Q: The binder covers a patch of strands and loops on its target, a cupin domain protein. What is that surface like?

Target: MEKIKKQNNFCDIQNKKNLSKNKIIRFKNNQWNTIKSIPYKDKSGNWALIERFPLIASNAIKFEVRYFEIAQGGCSSLEYHKHAHVVICLKGKGKIRLGNKYKVLKYLDIAYIAPNEIHQLLNPYKEPFGFLCIVDKERDKPVEIKD

Starting binder, an 81-residue minibinder: MKEKLTKLEAKALILLLVDGDEQSDFLNKNRKAVVKGMRKARKMKGDEIFDIISAAAEAVKKGEISVDDAVDEVLKELGKI

A: The target offers ring and hydrocarbon surfaces at Tyr102, Pro124, Tyr125 and Leu78, along with the positive charges of Lys95, Arg97, Lys101 and Lys103. The binder meets them with three helices and a loop. All structures and outcomes here are computed, and none has been checked by experiment.

Q: The binder's Asp21, in a loop, forms a salt bridge with the target's Lys103. Does D21Q damage binding?

A: It does; predicted binding suffers. Gln21 hydrogen-bonds to the target's Lys101 instead, and the binder's Met38 loses contact with the target's Cys75. A neutral amide probably suits this lysine-rich stretch less well than an acid.

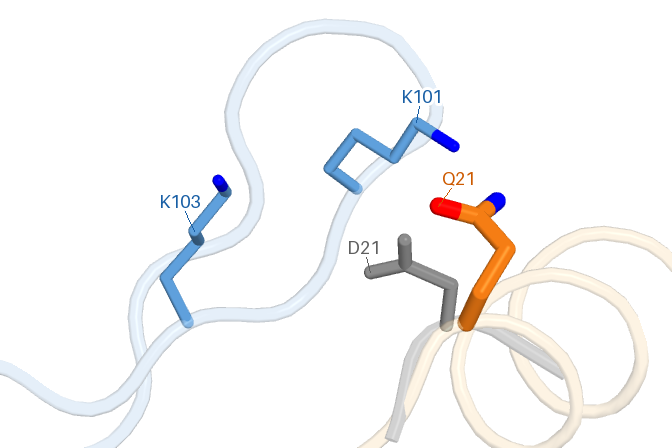
D21Q near the target's Lys101 and Lys103, with the old side chain gray, the new one orange and target residues blue. These views use one predicted model apiece and draw its polar contacts as dashes; some don't hold up in repeat predictions, and the text doesn't count them.

Q: Leu16, in the binder's first helix, rests against the target's Lys95, Tyr102 and Pro124, with a backbone hydrogen bond to Lys95. Is binding impaired by L16Y?

A: Yes, severely, in the prediction. The mutant cannot be placed reliably on the target, so its contacts are unknown. Tyrosine may be the wrong size and shape for the space leucine fills.

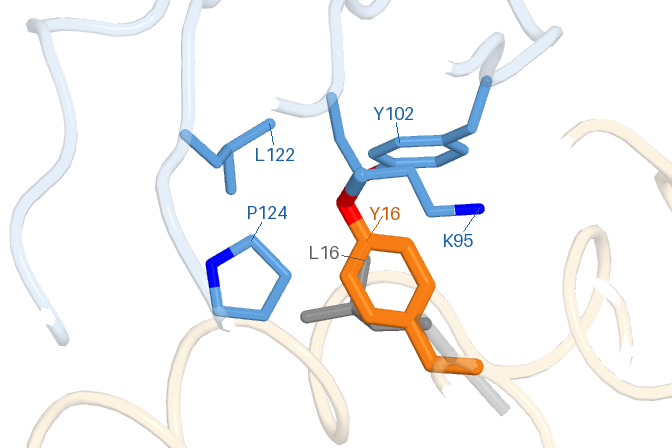
L16Y with the target's Lys95, Tyr102, Leu122 and Pro124.

Q: Arg31, in the binder's second helix, touches the target's Leu78 and pairs with Asp147, while lying near the like charge of Arg97. Does the R31Q mutant bind less or more avidly than the template, the best design so far?

A: Less avidly, as modelled. Gln31 lies against the target's Arg97 and hydrogen-bonds to it, but leaves Leu78 and Asp147. Removing the repulsion apparently does not repay those losses.

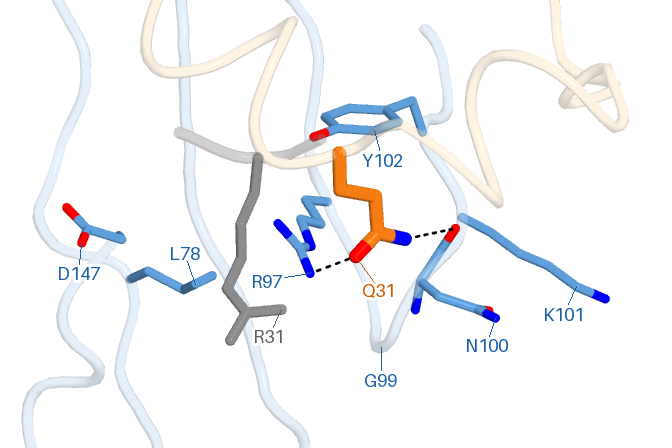
R31Q among the target's Leu78, Arg97, Tyr102 and Asp147.

Q: The binder's Ser24, also in the second helix, touches the target's Lys101 and hydrogen-bonds to the backbone of Tyr102. What is your best estimate: does S24Y strengthen, weaken or preserve binding?

A: It weakens it, by this estimate. Tyr24 keeps those interactions, leans on the target's Tyr102 and adds a hydrogen bond to Lys103. The contacts don't explain the decline, though a bulky ring may be hard to accommodate so near the target's backbone.

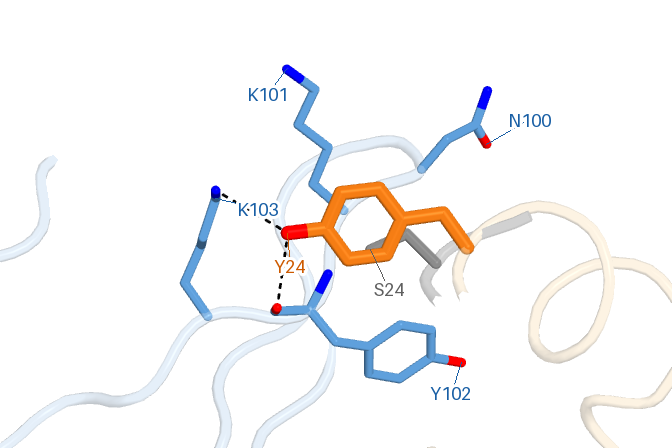
S24Y beside the target's Lys101, Tyr102 and Lys103.

Q: The binder's Arg31 still sits among the target's Leu78, Arg97 and Asp147. Assess whether R31Y damages binding.

A: It doesn't; predicted binding improves, and this mutant becomes the template. Tyr31 lies against the target's Leu78 and Ile145. Like glutamine, it gives up both the salt bridge and the repulsion, but it also offers a broad ring to these hydrophobic residues, which may be the difference.

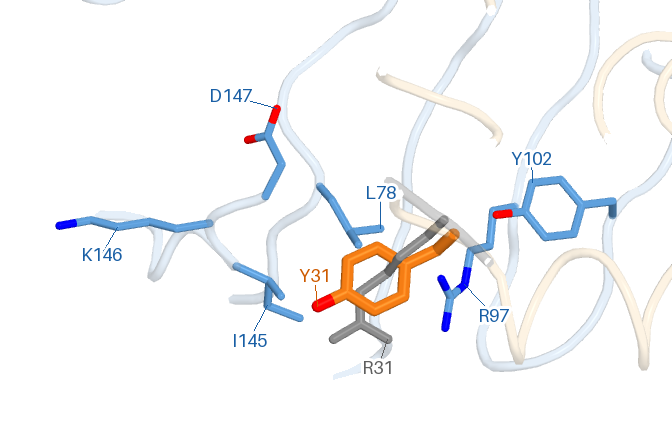
R31Y with the target's Leu78, Arg97, Ile145 and Asp147.

Q: Leu17, at the end of the binder's first helix, touches the target's Pro124 and Tyr125. Is binding impaired by L17T?

A: Not at all; it is predicted to be greatly enhanced, and the template now carries R31Y/L17T. Thr17 keeps both contacts and adds a backbone hydrogen bond to the target's Tyr125.

The adjoining loop changes partners too. The backbone of the binder's Val18 bonds to the target's Lys95, while the binder's Asp19 leaves Lys95 for salt bridges with Lys93 and Lys106. The smaller threonine plausibly lets this segment settle into a better position. The binder's Asp21 loses its bridge to Lys103 and its Tyr31 loses touch with Ile145, so neither interaction seems indispensable.

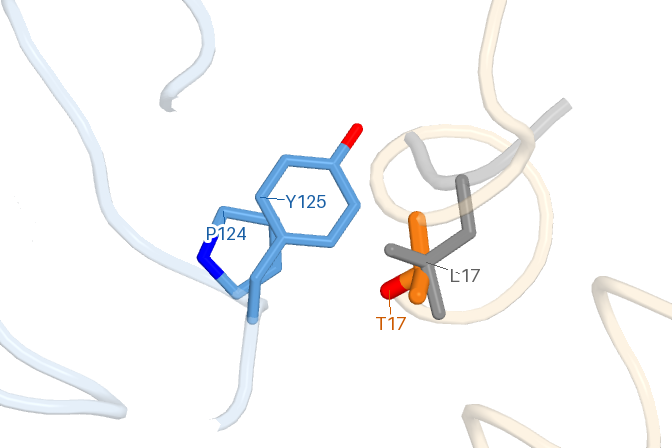
L17T next to the target's Pro124 and Tyr125.

Q: In the binder's second helix, Tyr31 now touches the target's Leu78, and Val35 grazes Gln120. Does the Y31H/V35I mutant bind less or more avidly than the template?

A: About equally avidly, by prediction, so the template stays. His31 lies against the target's Arg97, Ile35 brushes Gln120 and Leu122, and the binder's Thr17 loses its bond to Tyr125. Another ring may be acceptable at 31, but the two edits could also offset each other.

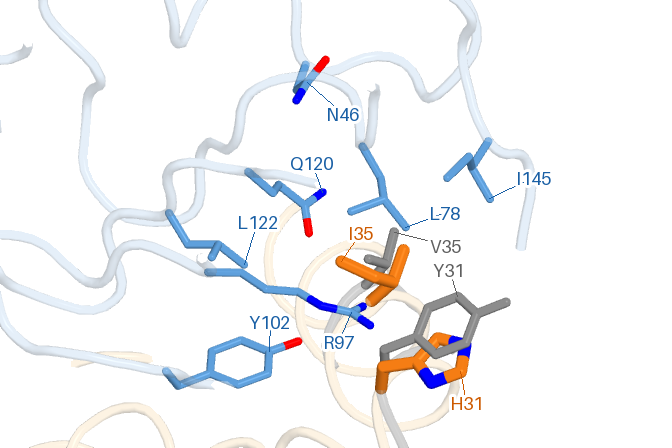
Y31H/V35I with the target's Leu78, Arg97, Gln120 and Leu122.

Q: The binder's Leu16 nestles among the target's Lys95, Tyr102 and Pro124. Would you expect L16D to strengthen, weaken or preserve binding?

A: It weakens it greatly, by this estimate. Asp16 keeps the backbone bond, forms a salt bridge with the target's Lys95 and hydrogen-bonds to Tyr102. The binder's Tyr31 and Met38 gain contacts too, but its Thr17 and Val18 lose their backbone bonds and its Asp19 loses the target's Lys106. A charge in this largely hydrophobic spot probably pays heavily for shedding water and unsettles the neighboring loop.

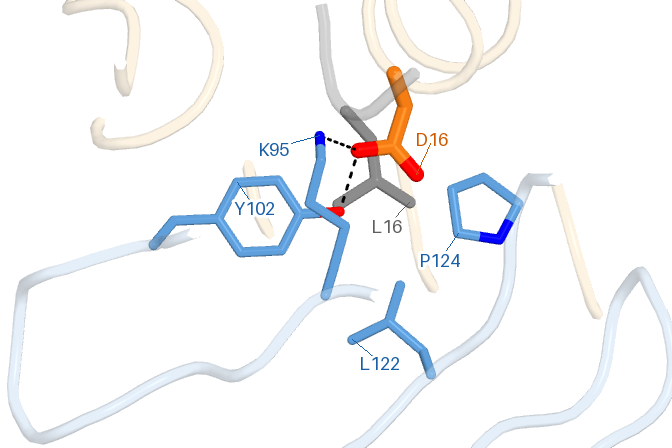
L16D with the target's Lys95, Tyr102, Leu122 and Pro124.

Q: The binder's Asp19 forms salt bridges with the target's Lys93 and Lys106. Does D19N damage binding?

A: It does; modelled binding suffers. Asn19 manages only a hydrogen bond to the target's Lys93, and the binder's Thr17 loses its bond to Tyr125. Asparagine has nearly the shape of aspartate, which points to the missing charge as the cause.

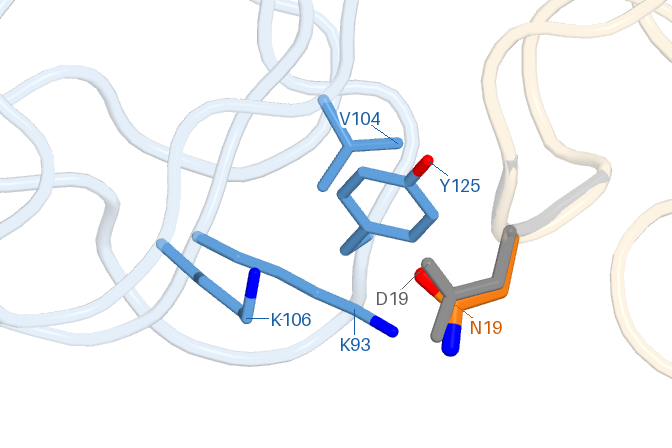
D19N near the target's Lys93, Val104, Lys106 and Tyr125.

Q: Is binding impaired by D19G, at that same binder aspartate between the target's Lys93 and Lys106?

A: Yes, the predicted impairment is large. Gly19 merely skims the target's Lys95. The binder's Thr17 and Val18 lose their backbone bonds, and its Asp21 trades a bond to the target's Val104 backbone for the earlier bridge to Lys103. Glycine removes the charge and adds flexibility, which may explain why it fares worse than asparagine.

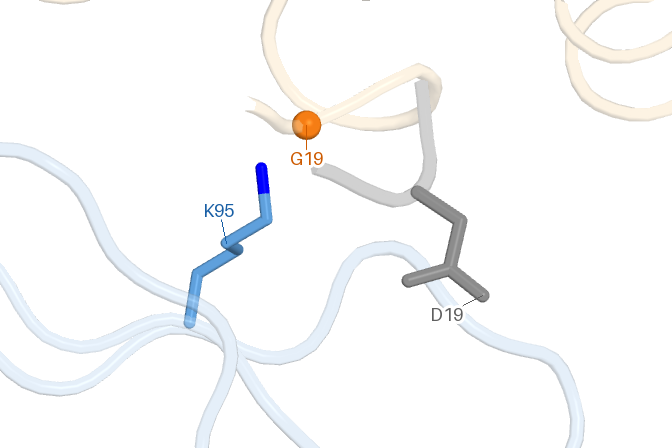
D19G near the target's Lys95, with the old binder superimposed on the new pose.

Q: Val18, in the binder's loop, bonds to the target's Lys95 through its backbone. Does the V18A mutant bind less or more avidly than the template?

A: Less avidly, in the model. Ala18 makes no lasting contact, and the binder's Asp19 loses its bridge to the target's Lys106. Alanine has the same backbone atoms, so valine's branched side chain probably helps indirectly by holding the loop in shape.

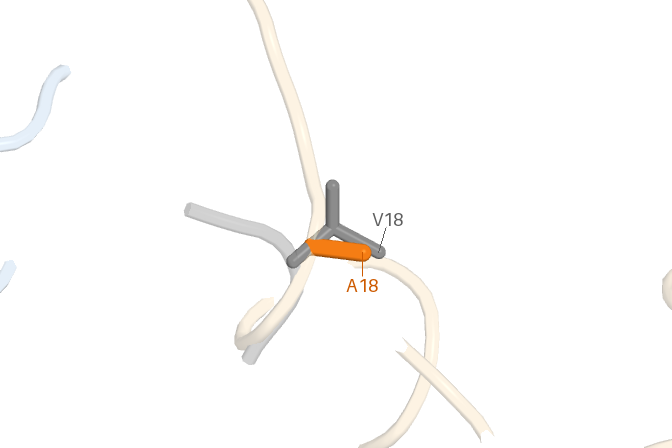
V18A, with no target residue near enough to be drawn.

Q: The binder's Ser24 touches the target's Lys101 and bonds to the Tyr102 backbone. By your estimate, does S24D strengthen, weaken or preserve binding?

A: It roughly preserves it, by this estimate, and the template keeps serine. Asp24 makes a backbone hydrogen bond with the target's Lys101. The binder's Glu22 now bonds to the Tyr102 backbone, and its Val18 to the target's Tyr125. These bonds may make up for serine's, and a small polar residue seems easier to fit here than tyrosine.

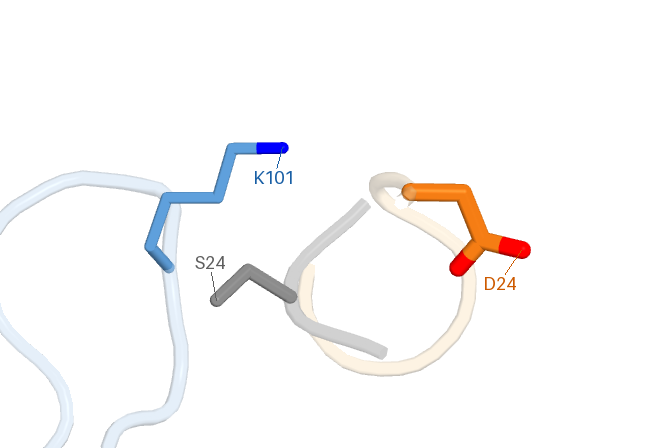
S24D beside the target's Lys101, with the old binder overlaid on the new pose.

Q: Assess whether L16F damages binding, given that the binder's Leu16 lies against the target's Lys95, Tyr102 and Pro124.

A: It does; predicted binding suffers badly. Phe16 keeps leucine's contacts and reaches the target's Leu122, but the binder's Ser24 loses its hold on Lys101 and Tyr102. The ring may wedge the second helix away. Together with tyrosine and aspartate, this suggests that the site selects for shape as well as hydrophobicity.

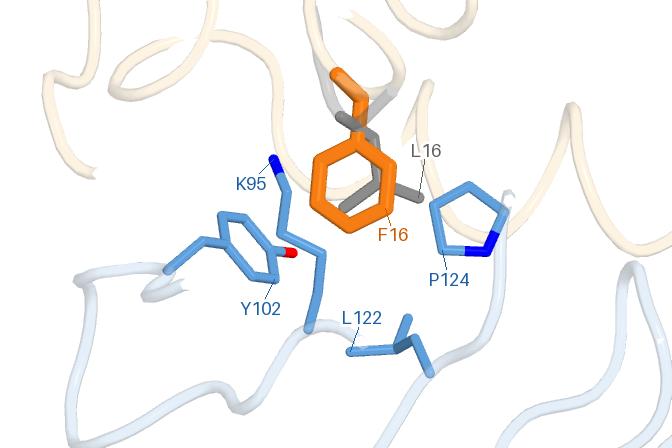
L16F with the target's Lys95, Tyr102, Leu122 and Pro124.

Q: Asn28, in the binder's second helix, hydrogen-bonds to the target's Arg97 and touches Asn100. Is binding impaired by N28I?

A: No, it is about preserved in the prediction, and the template is unchanged. Ile28 rests against the target's Arg97, Asn100 and Tyr102. The added packing plausibly compensates for the lost hydrogen bond.

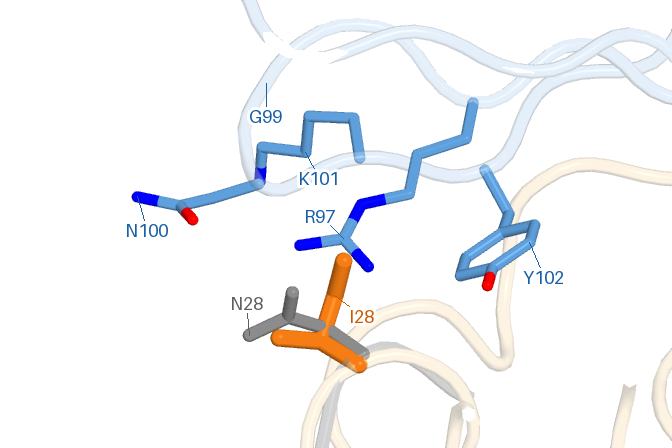
N28I near the target's Arg97, Asn100 and Tyr102.

Q: With the binder's Asn28 still facing the target's Arg97 and Asn100, does the N28D mutant bind less or more avidly than the template?

A: About equally avidly, as computed, so asparagine stays. Asp28 forms a salt bridge with the target's Arg97 and still touches Asn100. Since an amide, a hydrocarbon and an acid perform alike, this position probably depends little on any particular interaction.

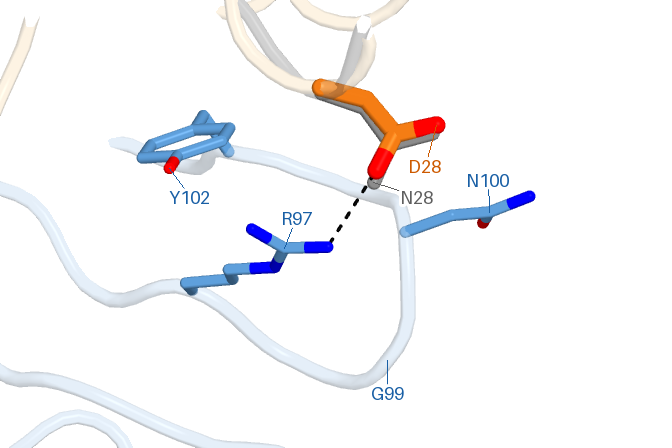
N28D beside the target's Arg97, Asn100 and Tyr102.

Q: The binder's Val35 grazes the target's Gln120, and its loop residue Asp47 has only slight contact with the target's Gln72. Would you estimate that V35L/D47K strengthens, weakens or preserves binding?

A: It strengthens it, by this estimate, and both edits join the template. Leu35 lightly touches the target's Leu78 and Gln120, Lys47 sits near the like charge of the target's Lys126, and the binder's Arg42 gains contact with the target's Ala48. These contacts don't readily explain the gain, and neither edit can be credited alone.

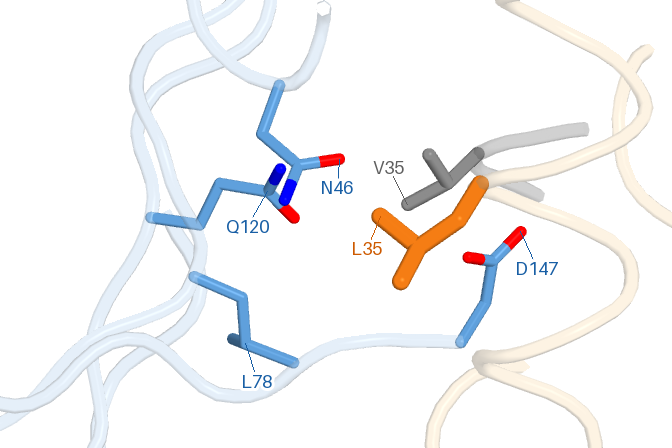
V35L with the target's Asn46, Leu78, Gln120 and Asp147.

Q: Which design comes out best overall?

A: The one carrying L17T/R31Y/V35L/D47K. It is predicted to bind far better than the starting binder, and its interface is modelled with confidence.

Final binder: MKEKLTKLEAKALILLTVDGDEQSDFLNKNYKAVLKGMRKARKMKGKEIFDIISAAAEAVKKGEISVDDAVDEVLKELGKI

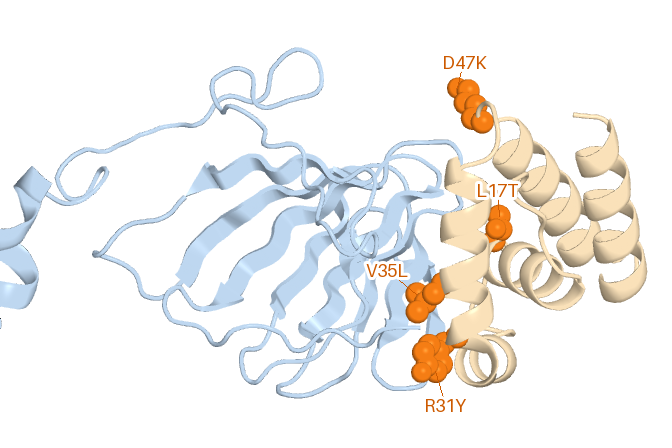
The whole final complex, with the target pale blue, the binder pale orange and side chains that differ from the start as orange spheres.

Q: What does this target want from a binder?

A: The predictions place most weight on binder positions 16 to 19. They favor leucine at 16, against the target's Lys95, Tyr102 and Pro124, and the compact threonine at 17, beside Pro124 and Tyr125. Next come valine at 18, apparently to shape the loop, and an acid at 19 for the target's Lys93 and Lys106.

Further along the binder, they favor aspartate over glutamine at 21, a small polar residue at 24, and tyrosine at 31 against the target's Leu78. Position 28 is tolerant, while Leu35 and Lys47 are supported only as a pair.

They argue against aromatic rings or an acid at 16, trimming 18 to alanine, removing the charge at 19, tyrosine at 24 and glutamine at 31. An extra contact or salt bridge is no guarantee of better predicted binding, especially when it costs a neighboring residue its hold on the target.